Q: What surface of the target does the binder cover?

A: The target is a VOC domain-containing protein from the Terrabacteria group, and the binder, a nanobody, covers several strands and adjoining loops. All structures and binding effects here are computed and would need testing in the laboratory.

Q: Here is the target: MIKGINHIGMAVKSIDETLGLLSGIFGAKEIGRKAFPDIGQTSCLVVIGDSKYELMEPLGSEGIVPKFLAKNGEGFHHISLVSNDLDADCANLESHGVKIIARAGTTAFTHPKTTGGIVYEIEEIKG

And the starting nanobody: QVQLVESGGGLVQAGGSLRLSCAASGLTISFYSMGWFRQAPGKEREFVAAISRGGSTYYADSVKGRFTISRDNSKNTQYLQMNSLKPEDTAVYYCAADPWDTLPNMKDAQYWGQGTQVTVSS

This is the structural model for those sequences.
């Protein structure tokens, strides 16, 4: 079952520049930062009030973030939703004609053509 | 500056109970998975318990049924209730916090406390 919003994913050119701006204007706070070289990005988790955001910057020239930036510039990339049962939620999505374009471990991504032009990440967090 | 501060350790007889606390400052635990690890002298650090942001709990087999992890987001604190303690539970206990939702695998958690000693005498 989908339990709510986990975070909003944003493709950015520089985590430090974007975090500096969001900290100054909205009181955003960094809560974690991690390199993901296998998918070509560094991610920074940021909170504003009770909402969480993932800032994603390129780590090299490959991966979804450089491609997104080249096509769209900086912007919202995805909405992440919490699932308590990823298998069941993905089966339900597929039964409604949603295409799952990537699935690894506890996460899955939807193809935006099957979800109204929006990329959804479904992340399993049991509880 | 992030700090995780463990307390509640000490000396206790076998069969006794202790409650460990981990108070966080510089982070809001509601955004984190929280955990407990322990390390006995000459051994590797081992997983004890974890609790997800959603409240799901995970335990090592050696403590299941005896230990209970909990969190109080309003006090920015997590707890480990340790019952039916055994000499084998003697270790330094470490609080861990991780924002990346890597449960049950918190061995690479982003934040760690300094530890609190638990000694169980027979």
């Amino acid at each position: 079952m989908i339990k709510g919003i986990n975070h909003i994913g944003m493709a950015v050119k520089s985590i430090d520049e974007t975090l500096g701006l969001l900290s100054g204007i909205f009181g955003a706070k960094e809560i974690g930062r991690k390199a993901f070289p296998d998918i070509g990005q560094t991610s920074c988790l940021v909170v504003i009030g009770d909402s969480k955001y993932e800032l994603m910057e390129p780590l090299g020239s490959e991966g979804i973030v450089p491609k997104f930036l080249a096509k769209n510039g900086e912007g919202f990339h995805h909405i992440s939703l919490v699932s308590n049962d990823l298998d069941a939620d993905c089966a339900n999505l597929e039964s409604h004609g949603v295409k799952i374009i990537a699935r690894a471990g506890t996460t899955a991504f939807t193809h935006p053509k099957t979800t109204g032009g929006i990329v959804y990440e479904i992340e399993e967090i049991k509880g | 500056q992030v700090q995780l501060v463990e307390s509640g350790g000490g000396l206790v007889q076998a069969g006794g109970s202790l409650r460990l606390s981990c108070a966080a400052s510089g982070l809001t635990i509601s955004f984190y998975s929280m955990g407990w690890f322990r390390q006995a002298p000459g051994k590797e650090r081992e997983f004890v318990a974890a609790i997800s942001r959603g409240g799901s709990t995970y335990y090592a087999d050696s403590v299941k049924g005896r230990f209970t992890i909990s969190r109080d987001n309003s006090k920015n604190t997590q707890y480990l209730q340790m019952n039916s303690l055994k000499p084998e539970d003697t270790a330094v206990y470490y609080c861990a916090a991780d924002p990346w939702d890597t449960l049950p695998n918190m061995k690479d958690a982003q934040y760690w406390g300094q530890g609190t000693q638990v000694t169980v005498s027979s």

Numbering is sequential along each chain, not by an antibody scheme. In the first step, do the binder mutations G54→L, Y58→N, N105→D and Q110→D strengthen its hold?

A: No, predicted binding is far weaker. G54 in CDR2 and Q110 in CDR3 only graze the target, and the other two make no steady contact. The variant has no reliable pose, so the cause is unclear.

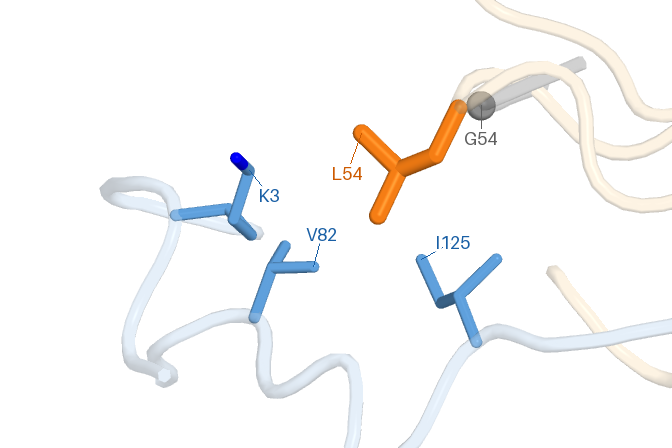
G54→L near target K3, V82 and I125, with the old side chain gray, the new orange and target residues blue. These views use one predicted model apiece and draw its polar contacts as dashes; a bond that most other predictions lack is treated as absent in the text.

Q: Which way does binding move with R53→Q, S56→A, P99→G and Q110→R?

A: Sharply downward in the prediction, with no dependable pose. Originally R53 hydrogen-bonds to target N6, S56 bonds to the target's K126 backbone, and P99 rests on target I31 and L45. Disturbing all three may cost too much.

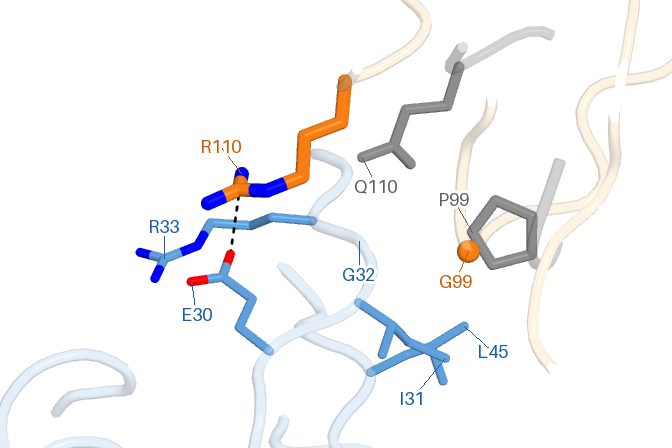
P99→G and Q110→R near target I31, R33 and L45.

Q: Does the Y58→N, Q110→A variant show enhanced affinity over the running best?

A: No, predicted affinity is diminished. Position 58 makes no steady contact either way, while alanine gives up Q110's light touch on target I31, G32 and R33, a possible cause.

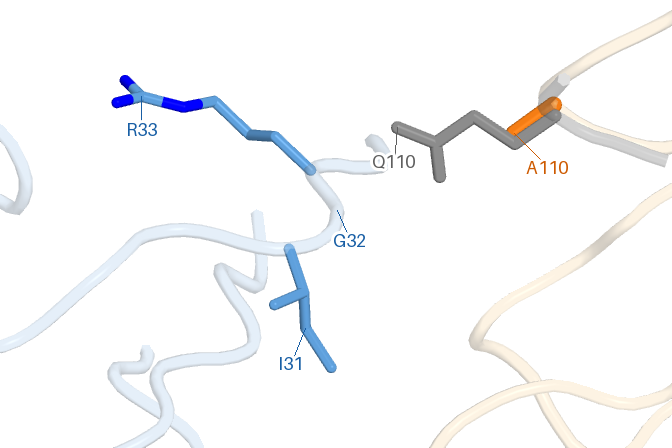
Q110→A near target I31, G32 and R33.

Q: Would S56→W with P99→I be worth keeping?

A: No, modelled binding declines steeply. No pose is trustworthy, but tryptophan may crowd serine's place against target K126, and isoleucine lacks proline's hold on the loop's shape.

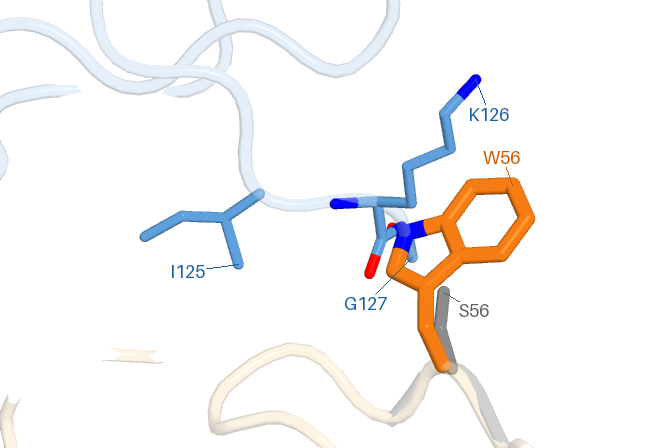
S56→W, laid onto the earlier pose, near target I125, K126 and G127.

Q: Do Y32→D, S56→T, Q110→R and Y111→T strengthen the grip?

A: No, it is predicted to weaken. T56 keeps the bond to target K126, and binder D108 gains a salt bridge with target K34. But Y32 in CDR1 bonded to the target's I31 backbone, which D32 merely brushes, and Y111's faint contact there disappears. Those losses may outweigh the gain.

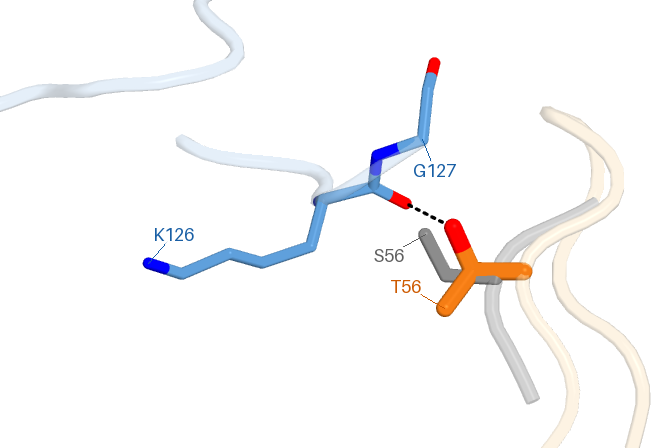
S56→T near target K126 and G127.

Q: Where does binding go with G54→F and Y58→N?

A: Upward, by prediction, making this the running best. Glycine only skimmed target I125 and G127, whereas phenylalanine packs against N6, V82 and I125. The backbones of binder F31 and P99 gain hydrogen bonds to target K52, and binder Q110 bonds to the target's I31 backbone. Since N58 makes no steady contact, the ring covering a partly hydrophobic patch is the likelier explanation, though it is not isolated.

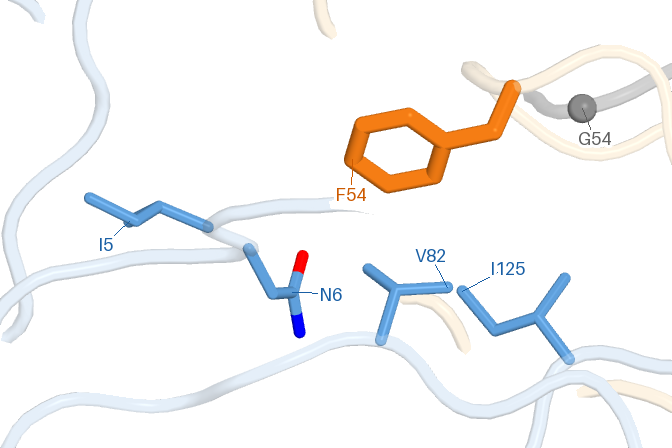
G54→F near target N6, V82 and I125.

Q: Is affinity enhanced by F31→L, Y32→A, R53→K and W100→I?

A: No, computed affinity is greatly diminished, and the pose is uncertain. Binder F31 lies on target V47 and D50, and W100 spans target G32, R33, K34, F36, S43 and L45. Smaller side chains probably cannot cover that area.

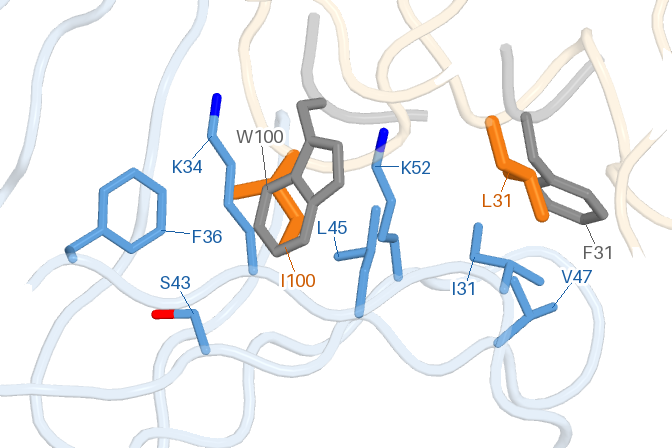
W100→I and F31→L near target F36, L45 and V47.

Q: Are S52→E and F54→W worth adopting?

A: No, binding is expected to decline. E52 presses on target I125, which serine only grazed, and W54 trades I125 for I5 while keeping N6 and V82. Binder F31 loses its bond to target K52. A charge against hydrophobic I125 may be unfavorable, but the two effects cannot be separated.

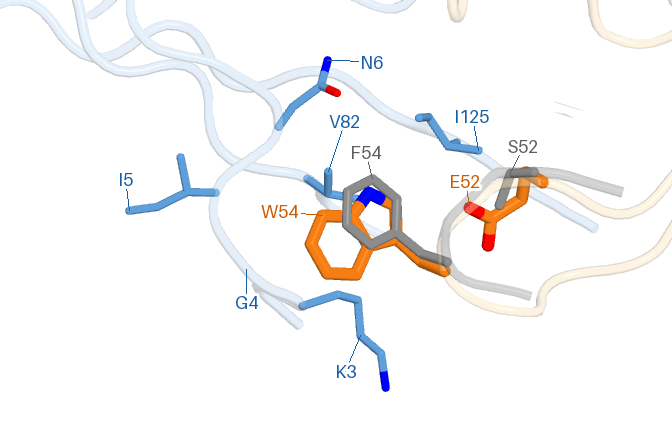
F54→W and S52→E near target I5, N6, V82 and I125.

Q: Do F31→Y and F54→S tighten the hold?

A: No, modelled binding gets much weaker, without a credible pose. Serine removes the ring covering target V82 and I125, and tyrosine adds a hydroxyl that may fit poorly near V47 and D50.

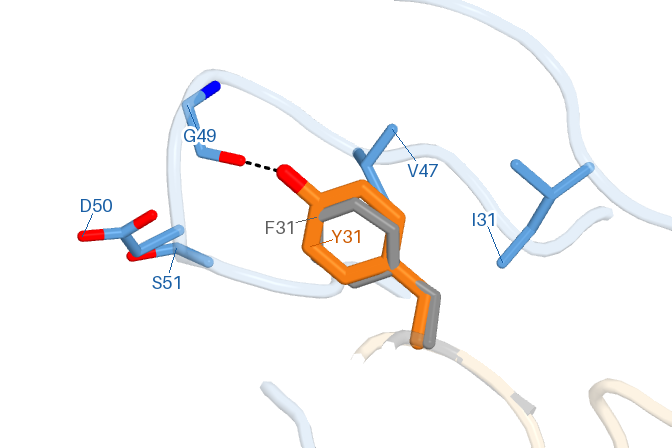
F31→Y near target I31, V47 and D50.

Q: Which direction does F31→Y with P99→Q take binding?

A: Far downward in the prediction, again with no settled pose. Glutamine is flexible and polar where proline sat on hydrophobic target I31 and L45. Both F31→Y variants fare badly, but each carries a second mutation.

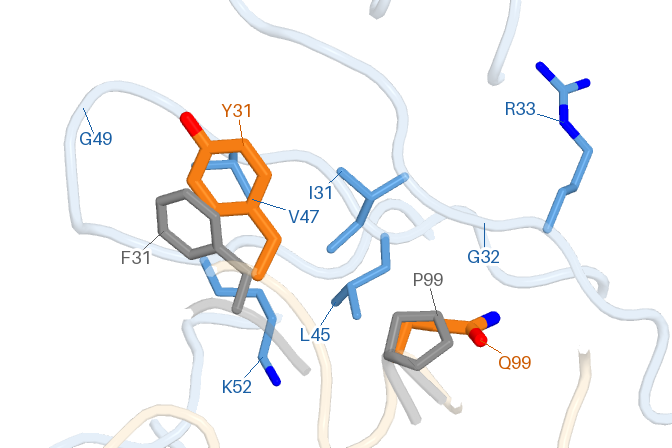
F31→Y and P99→Q near target I31, L45 and V47.

Q: Does R53→K with T57→Q enhance affinity?

A: No, predicted affinity falls a long way. Arginine bonds to both the side chain and backbone of target N6, while lysine loses the backbone bond and still sits near the like-charged target K52. Q57 loses T57's backbone pairing with target K126, and binder F31 loses its bond to K52. This hydrogen-bond network seems important.

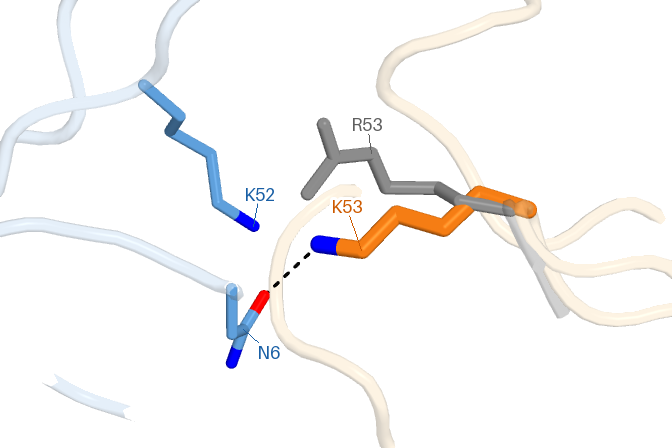
R53→K near target N6 and K52.

Q: Would T102→P and L103→N be worth keeping?

A: Yes, computed binding improves, and both join the running best. Neither CDR3 position had a steady contact. Now P102 packs on target E123 and I125, and may also stiffen the loop, while N103 still makes none.

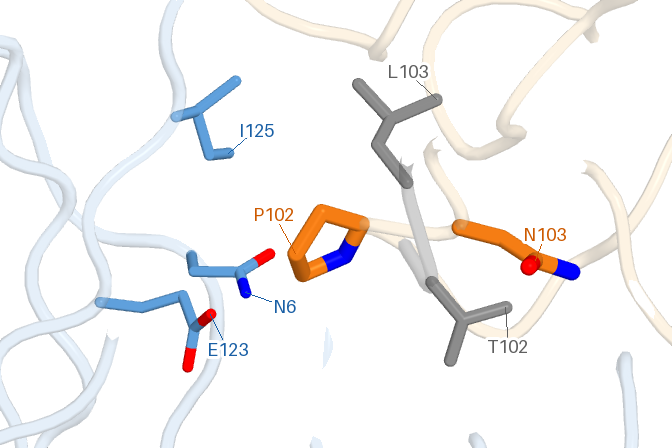
T102→P and L103→N near target N6, E123 and I125.

Q: Do F31→L, R53→T, F54→G and D101→N strengthen binding?

A: No, it is predicted to be far weaker. L31 keeps target V47 but loses D50 and K52, T53 and N101 lose their bonds to target N6, and G54 vacates the V82 patch. Binder S56 and P99 also lose hydrogen bonds, so the damage looks widespread.

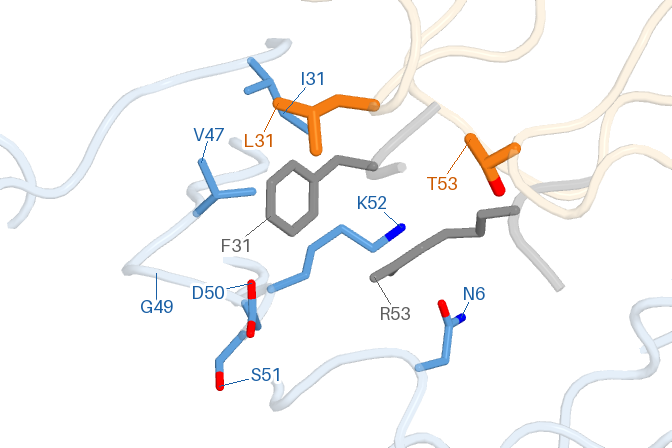
F31→L and R53→T near target N6, V47, D50 and K52.

Q: How does binding move with S33→T, F54→W, D101→H and N105→S?

A: Upward in the model, so all four carry forward. W54 retains phenylalanine's contacts and adds target K3. H101 gives up the backbone bond to target N6, but binder P102 now reaches N6 and V82, and binder D108 forms a salt bridge with target K34. Binder S56 and P99 lose some packing, and positions 33 and 105 stay out of steady contact. Tryptophan fared worse alongside E52, so its value probably depends on its neighbors.

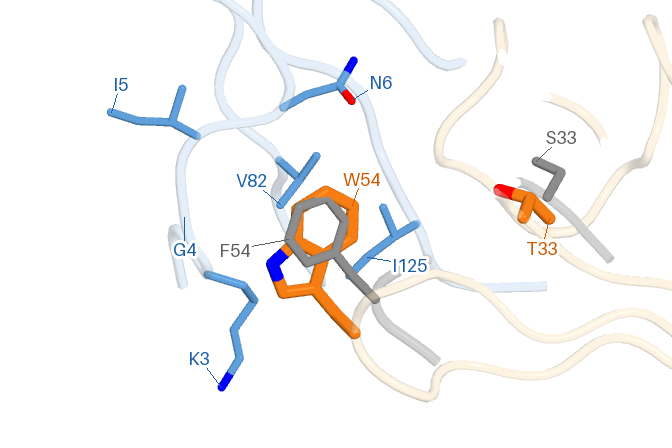
F54→W and S33→T near target K3, N6, V82 and I125.

Q: Does the P99→Y, P104→W variant show enhanced affinity?

A: No, predicted affinity drops heavily, and no reliable pose emerges. These prolines rest on target L45 and I125 respectively, and bulky aromatics could crowd those sites or reshape CDR3.

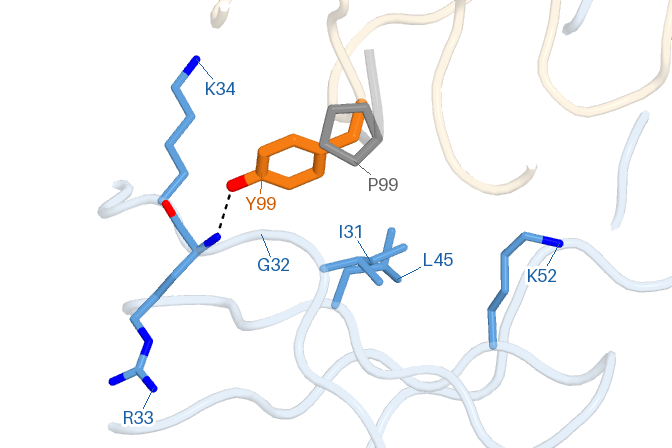
P99→Y near target I31, L45 and K52.

Q: Which design is best overall?

A: The one carrying S33→T, G54→W, Y58→N, D101→H, T102→P, L103→N and N105→S. It is predicted to bind far better than the start, with a confidently modelled interface.

Its sequence is: QVQLVESGGGLVQAGGSLRLSCAASGLTISFYTMGWFRQAPGKEREFVAAISRWGSTNYADSVKGRFTISRDNSKNTQYLQMNSLKPEDTAVYYCAADPWHPNPSMKDAQYWGQGTQVTVSS

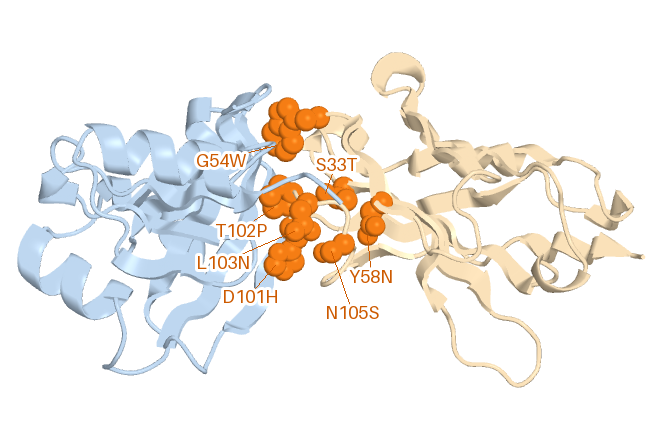
The final complex, with the target pale blue, the binder pale orange and changed side chains as orange spheres.

Q: What does this target want from a binder?

A: The predictions favor aromatic rings at three binder positions: F31 on target V47 and D50, W100 across the strand surface around F36 and L45, and phenylalanine or tryptophan at 54 over N6, V82 and I125. They favor compact prolines at 99, 102 and 104, R53 bonding to target N6, a small hydroxyl side chain at 56, and acidic D108 facing target K34.

They argue against shrinking those rings, replacing P99 or R53, and disturbing the backbone bonds to target K52. Since every step combines mutations, each single-position preference remains an inference.